# A nanobody against a Peribacillus NERD domain-containing protein

Target, the NERD domain-containing protein from Peribacillus: MKWGSSTLREKSFVDQSFFLDERLRFFLQRFPDTFLVLYKPIFLLKNAPVEVDVILLTPVDAWCITFLEAEEDSAFIGSSDRFWVRRHHKYPDKKVLNPLLAVNRMGNIVSQLFELYEVNLPIKKVVLSRNGYVDYPETPYDIDILDKRTYPEWFERMRTISSPLKAQQLKGAQALLEYCQTTSSIRPEWDTDNNQAEGKGHAAP

Starting nanobody, numbered sequentially along the chain: QVQLVESGGALVQPGGSLRLSCAASGFTVRFYILRWYRQAPGKEREWVAGMNFGGTSTSYEDSVKGRFTISRDDARNTVYLQMNSLKPEDTAVYYCNVAGPKEYWGQGTQVTVSS

The two are predicted to dock like this:
């Protein structure tokens, strides 16, 4: 898992991959200092690890964000099917996995952990296509689908949230991290166990 | 009922110009991805030009770039391909393609570039 805040102080744990991972840079460099980002976290639940895209904790809510990106100006034809069609005016059509499945799974994980730890933050679910378009007239009521047309307004609203870190926000981060697989590069004490599985709670914090 | 009808294909001399039309009925082209393809005898169909829905972006195959222009007339619900500086290698059947929730093809129009 990679993790950090949107401050320049969090930049020190990011190595050469930071400059190559444009999505990570987007979250670390462009949002207020009080936003906490879980980037590609791996949750160690019940049976198997579950990797999700991005969880963004603001002082007032939690955003579960799944990216839907391909070539510039791609059009994604949405439905309830397992696969969506990506169409492009130049490149051949292709199938992409329905992002609603991933964002709903992420939202359920966050909701269950927040309930377990009594975190009182509203949870928002987003499918985000920064450089493309989504055609889905029957959009689910509990999921925001943001595309090239609507993403700039959403981004500006997020940037204007001016609030100190809140207790519920920190409690939410703590609840999520309790069940995340972590790397040793940020917490050196996590390197003490050679060849040990990461599924044993805090043996490798 | 959806229908795409191409027209404008002809025999022209090298260096000439043609405008192909693709008239659509049963849907509004404004909300679709618009594409032109061509198929020469004995060859696979190839992409020639495209326009995203909304009309903000266009792209062209390298050999036609600067010579061909895709455009759209929303009032007439019609897609165009303006072809200038035609070469013998542009000889093909040209197909209009419209893609959204479903994909539709026209039946094609023959362009022949020959002295």

All structures and outcomes here were predicted by computation, not measured, and real binding may differ.

## CDR3 and target R87

Round 1 tried A99L in the binder's CDR3, where alanine rested against target R87. Relative to the running best, still the starting design, A99L was predicted to bind far worse. The model could not place it reliably, perhaps because leucine needed more room than R87 left.

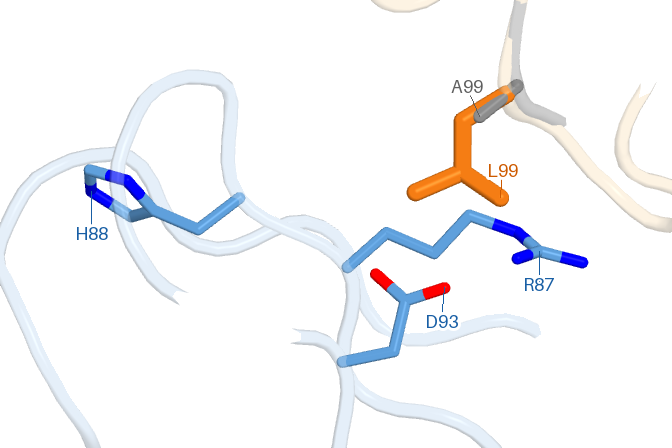
A99L overlaid on the earlier pose beside target R87, H88 and D93, with the old side chain gray, the new one orange and target residues blue. In every panel, a dashed line is a polar contact in that particular model; only those that persist from model to model count as bonds in the text.

Round 2 combined F31G+A99L. F31, in CDR1, had no consistent target contact, while A99 touched target R87. This variant was also predicted to bind far worse. Its position was again uncertain, and the leucine could have sufficed to explain the loss.

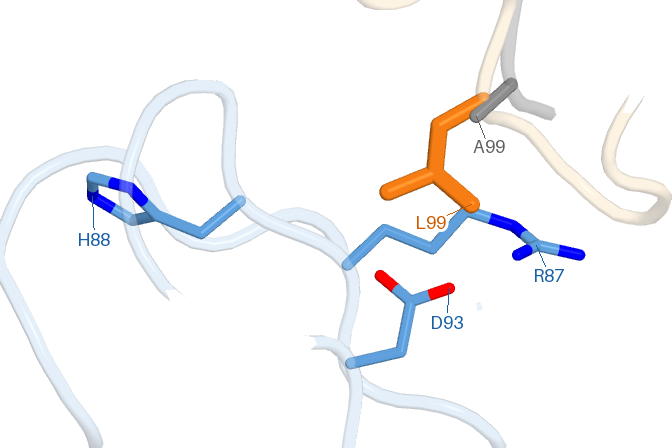
A99L overlaid on the earlier pose, with target R87, H88 and D93.

Round 3 changed the same alanine beside target R87, through A99I. With isoleucine installed, the nanobody was expected to be a far inferior binder. No dependable complex emerged, suggesting that rearranging the bulk did not help it fit.

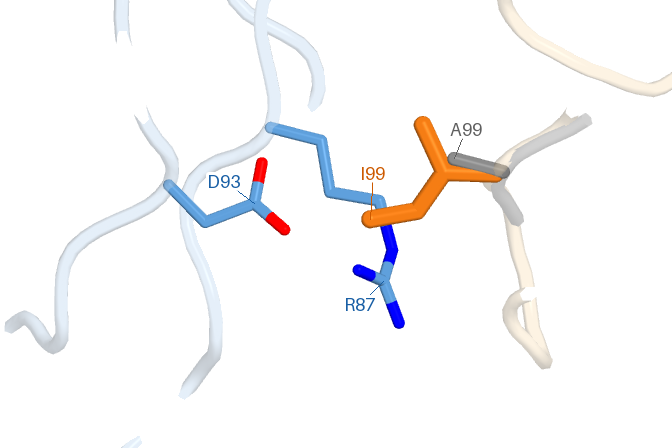
A99I overlaid on the earlier pose, with target R87 and D93.

Round 4 tried S57T+A99T. S57, in CDR2, grazed target D73 and H89, and A99 met target R87. Relative to the running best, the pair was predicted to bind worse. T57 hydrogen-bonded to D73, and T99 lay against R87 and hydrogen-bonded to it. However, binder I33 lost target A75, and binder S59 lost target K90. Threonine may have been slightly too large at 99, though neither mutation was tested alone.

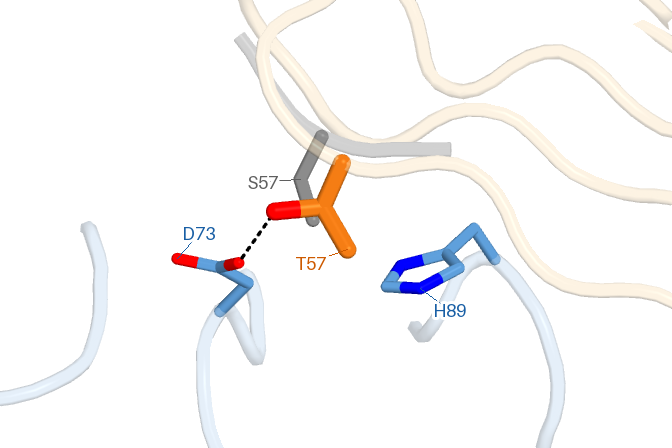
S57T with target D73 and H89.

## CDR1 position 33 and its CDR3 neighbours

Round 5 paired I33V+E103G. I33, in CDR1, contacted target A75, R87, H88 and H89, while E103, in CDR3, sat near the similarly negative target D93. The variant was predicted to bind far worse. It had no trustworthy placement, so contacts could not show which mutation was responsible.

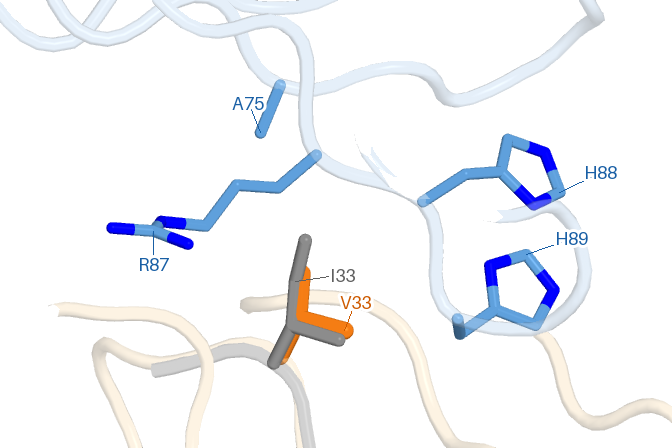
I33V overlaid on the earlier pose, with target A75, R87, H88 and H89.

Round 6 tried I33V+A99V, at two residues that both touched target R87, with I33 also reaching target A75, H88 and H89. With both valines installed, the model forecast a far inferior binder. Its orientation was unresolved, and crowding at 99 was again a plausible cause.

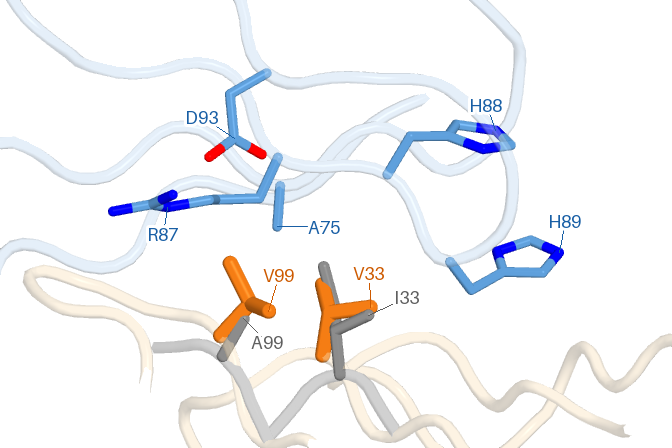
I33V+A99V with target A75, R87, H88, H89 and D93.

## The CDR2 and CDR3 loops

Round 7 introduced T56I+G100V. T56, in CDR2, brushed target Y133, and the backbone of G100, in CDR3, hydrogen-bonded to target R87. Compared with the running best, the pair was expected to bind far worse. No convincing arrangement was found. Glycine permits backbone angles that valine resists, so that bond may have suffered, but T56I could also have contributed.

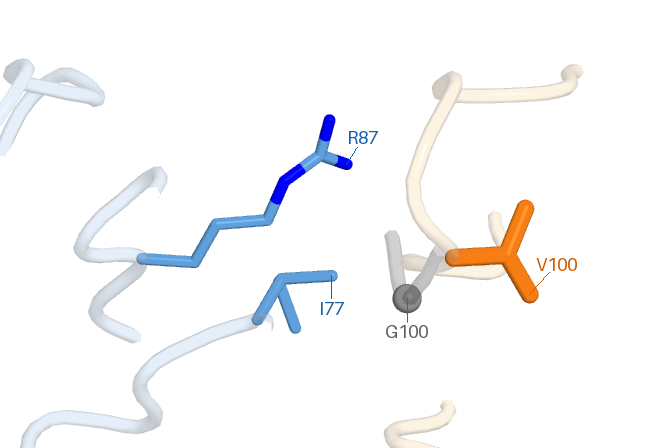
G100V with target I77 and R87.

Round 8 tried G50H+K102W. G50, in CDR2, only skimmed target H89, as K102, in CDR3, did target R87. Predicted binding was far worse. The variant could not be positioned with confidence, and either new ring might have crowded the interface.

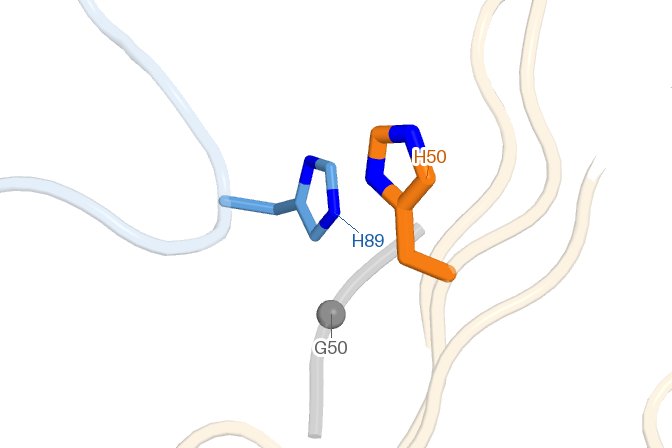
G50H with target H89.

Round 9 combined A99L+K102D, where the alanine leaned on target R87 and the lysine hardly reached it. With these installed, the nanobody was expected to prove far inferior. The complex remained uncertain, so a negative charge near R87 apparently could not offset the leucine.

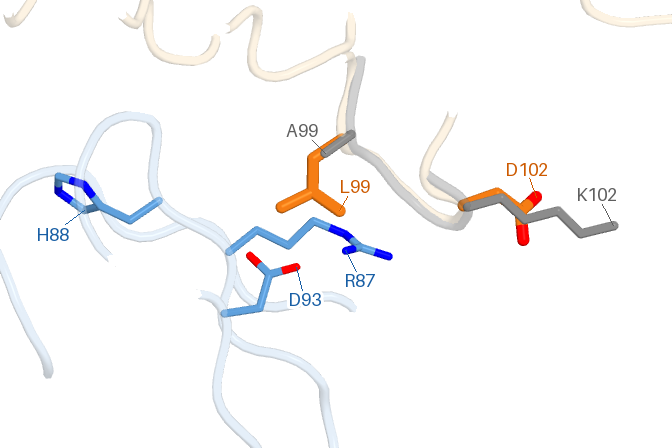
A99L+K102D overlaid on the earlier pose, with target R87, H88 and D93.

## CDR1 and CDR2 around target H89

Round 10 tested I33V alone, at the residue touching target A75, R87, H88 and H89. Relative to the starting design, I33V was predicted to bind better, and it became the running best. Valine gave up A75 but kept the other contacts. Binder F53 exchanged target R149 for target D135, and binder P101 gained target I77. The shorter side chain may have let the neighbouring loops settle closer. This also pointed to E103G and A99V as the likely liabilities in rounds 5 and 6.

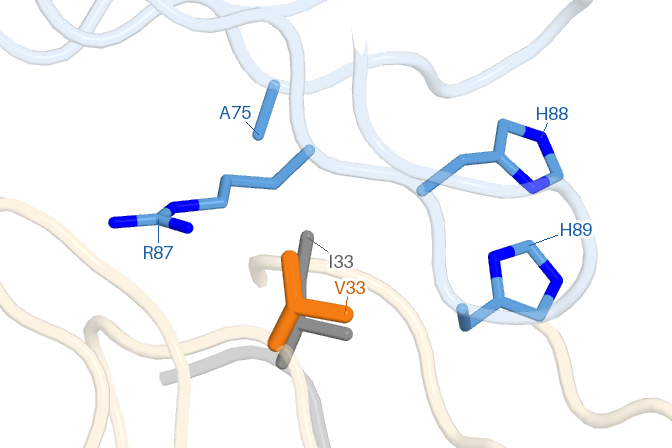
I33V with target A75, R87, H88 and H89.

Round 11 added N52D+S57T in CDR2. N52 lay against target D73 and H89, both of which S57 only grazed. This variant was predicted to bind better, and both mutations joined I33V in the running best. T57 hydrogen-bonded to D73, as in round 4, its methyl group perhaps helping to orient the hydroxyl. D52 kept the asparagine's contacts but put a negative charge near D73, which would normally be unfavorable. The hydrogen bond may have outweighed that cost, but neither mutation could be credited separately.

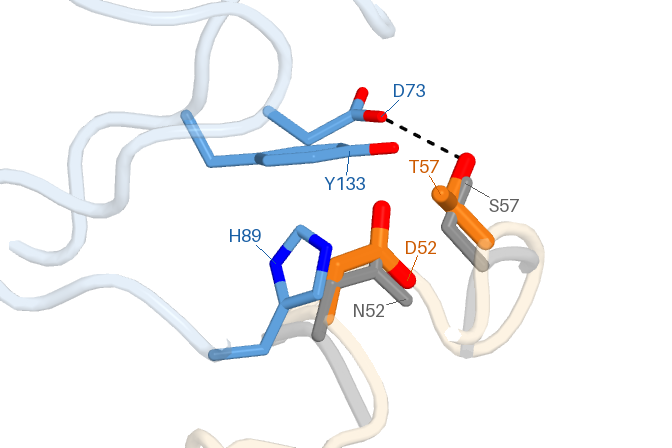
N52D+S57T with target D73, H89 and Y133.

Round 12 tried V33I+L34V in CDR1. V33 contacted target R87, H88 and H89, while L34 had only marginal contact with H89. With this pair installed, the design was computed to be a far inferior binder. I33 regained target A75 and V34 stayed marginal, but binder S59 lost target K90 and binder P101 lost target I77. Restoring isoleucine probably undid the fit of round 10, and L34V may have added to the loss.

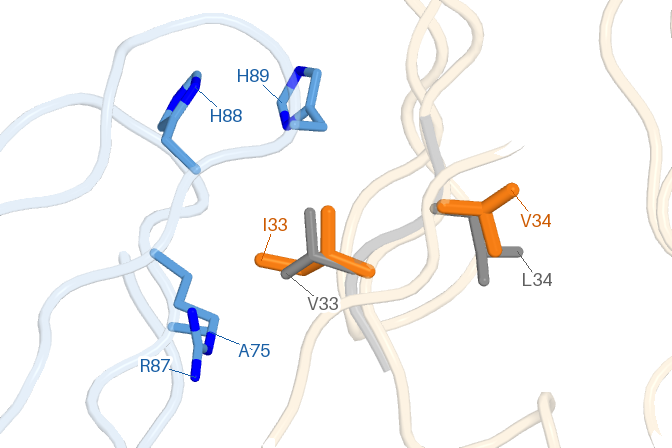
V33I+L34V with target A75, R87, H88 and H89.

Round 13 tried G50N+S59Q in CDR2. G50 skimmed target H89, while S59 hydrogen-bonded to it and touched target K90. Relative to the running best, the pair was expected to bind far worse. No reliable binding mode emerged. Both mutations added bulk near H89, and glutamine may have been too long to keep serine's hydrogen bond.

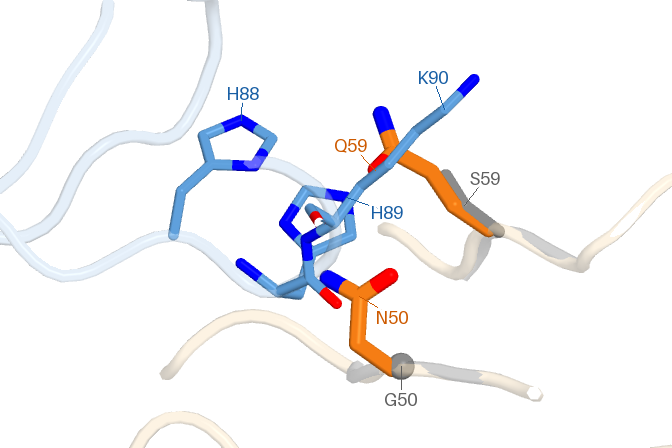
G50N+S59Q overlaid on the earlier pose, with target H88, H89 and K90.

## CDR3 positions 101 and 102

Round 14 tested P101R, where proline rested on target I77. The variant was predicted to bind about the same and was not kept. Arginine retained I77, reached target D135 and P137, and hydrogen-bonded to the backbones of target G78 and D135. Ordering a long, flexible side chain and stripping water from it may have cancelled those gains.

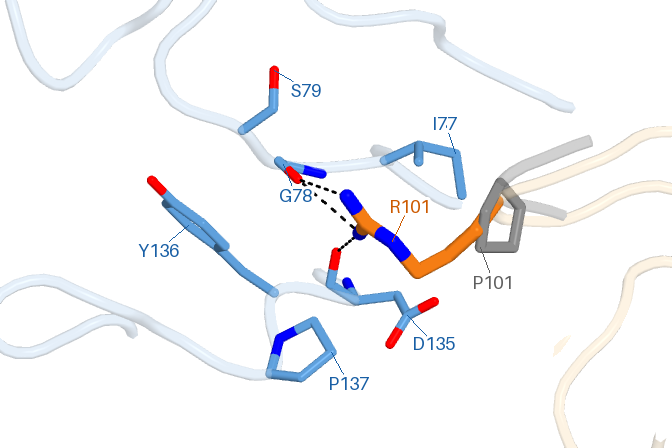
P101R with target I77, G78, S79, D135, Y136 and P137.

Round 15 tested K102D, at the lysine on the fringe of target R87. With aspartate installed, the nanobody was expected to be a roughly equivalent binder, and the running best stood. D102 also made little contact with R87, which probably explained why reversing the charge mattered so little.

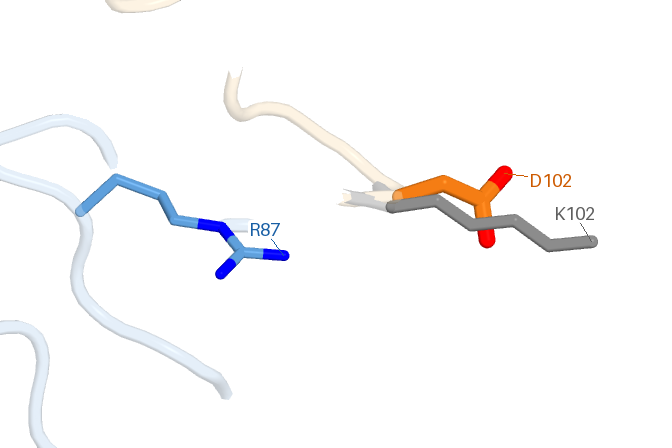
K102D with target R87.

## The whole interface

The best design overall carried I33V+N52D+S57T. It had a confidently modelled interface and was predicted to bind far better than the start.

Final sequence: QVQLVESGGALVQPGGSLRLSCAASGFTVRFYVLRWYRQAPGKEREWVAGMDFGGTTTSYEDSVKGRFTISRDDARNTVYLQMNSLKPEDTAVYYCNVAGPKEYWGQGTQVTVSS

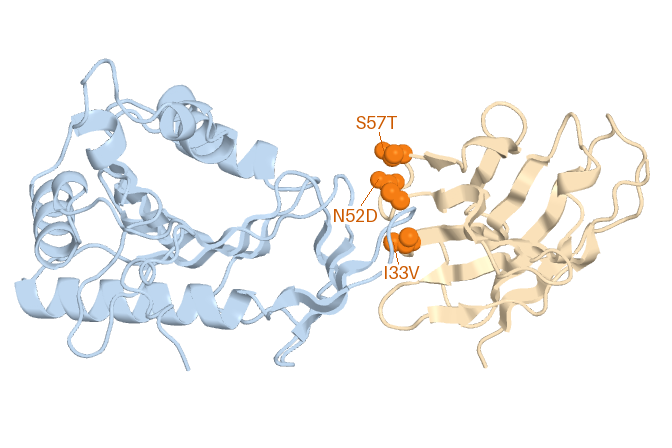
The final complex, with the target pale blue, the binder pale orange and the side chains that differ from the start as orange spheres.

The predictions favored a close fit around target R87, H88, H89 and K90. At R87, that meant small binder residues: valine rather than isoleucine at 33, alanine at 99, and G100 with its backbone hydrogen bond.

Binder R35 and W47, never varied, hydrogen-bonded to the backbones of target H88 and H89 respectively, and R35 formed a salt bridge with target D93. The short hydroxyl side chain of binder S59 also bonded to H89. At target D73, the favored combination was binder D52 with the hydrogen-bonding T57. The aromatic binder F53 covered target A75, Y133 and D135, while either proline or arginine at binder 101 served against target I77.

The predictions argued most clearly against enlarging binder position 99. They also disfavored replacing binder G50, S59, G100 or E103, although those mutations were only tested in pairs. Extra contacts or a complementary charge at the edge brought no clear predicted gain.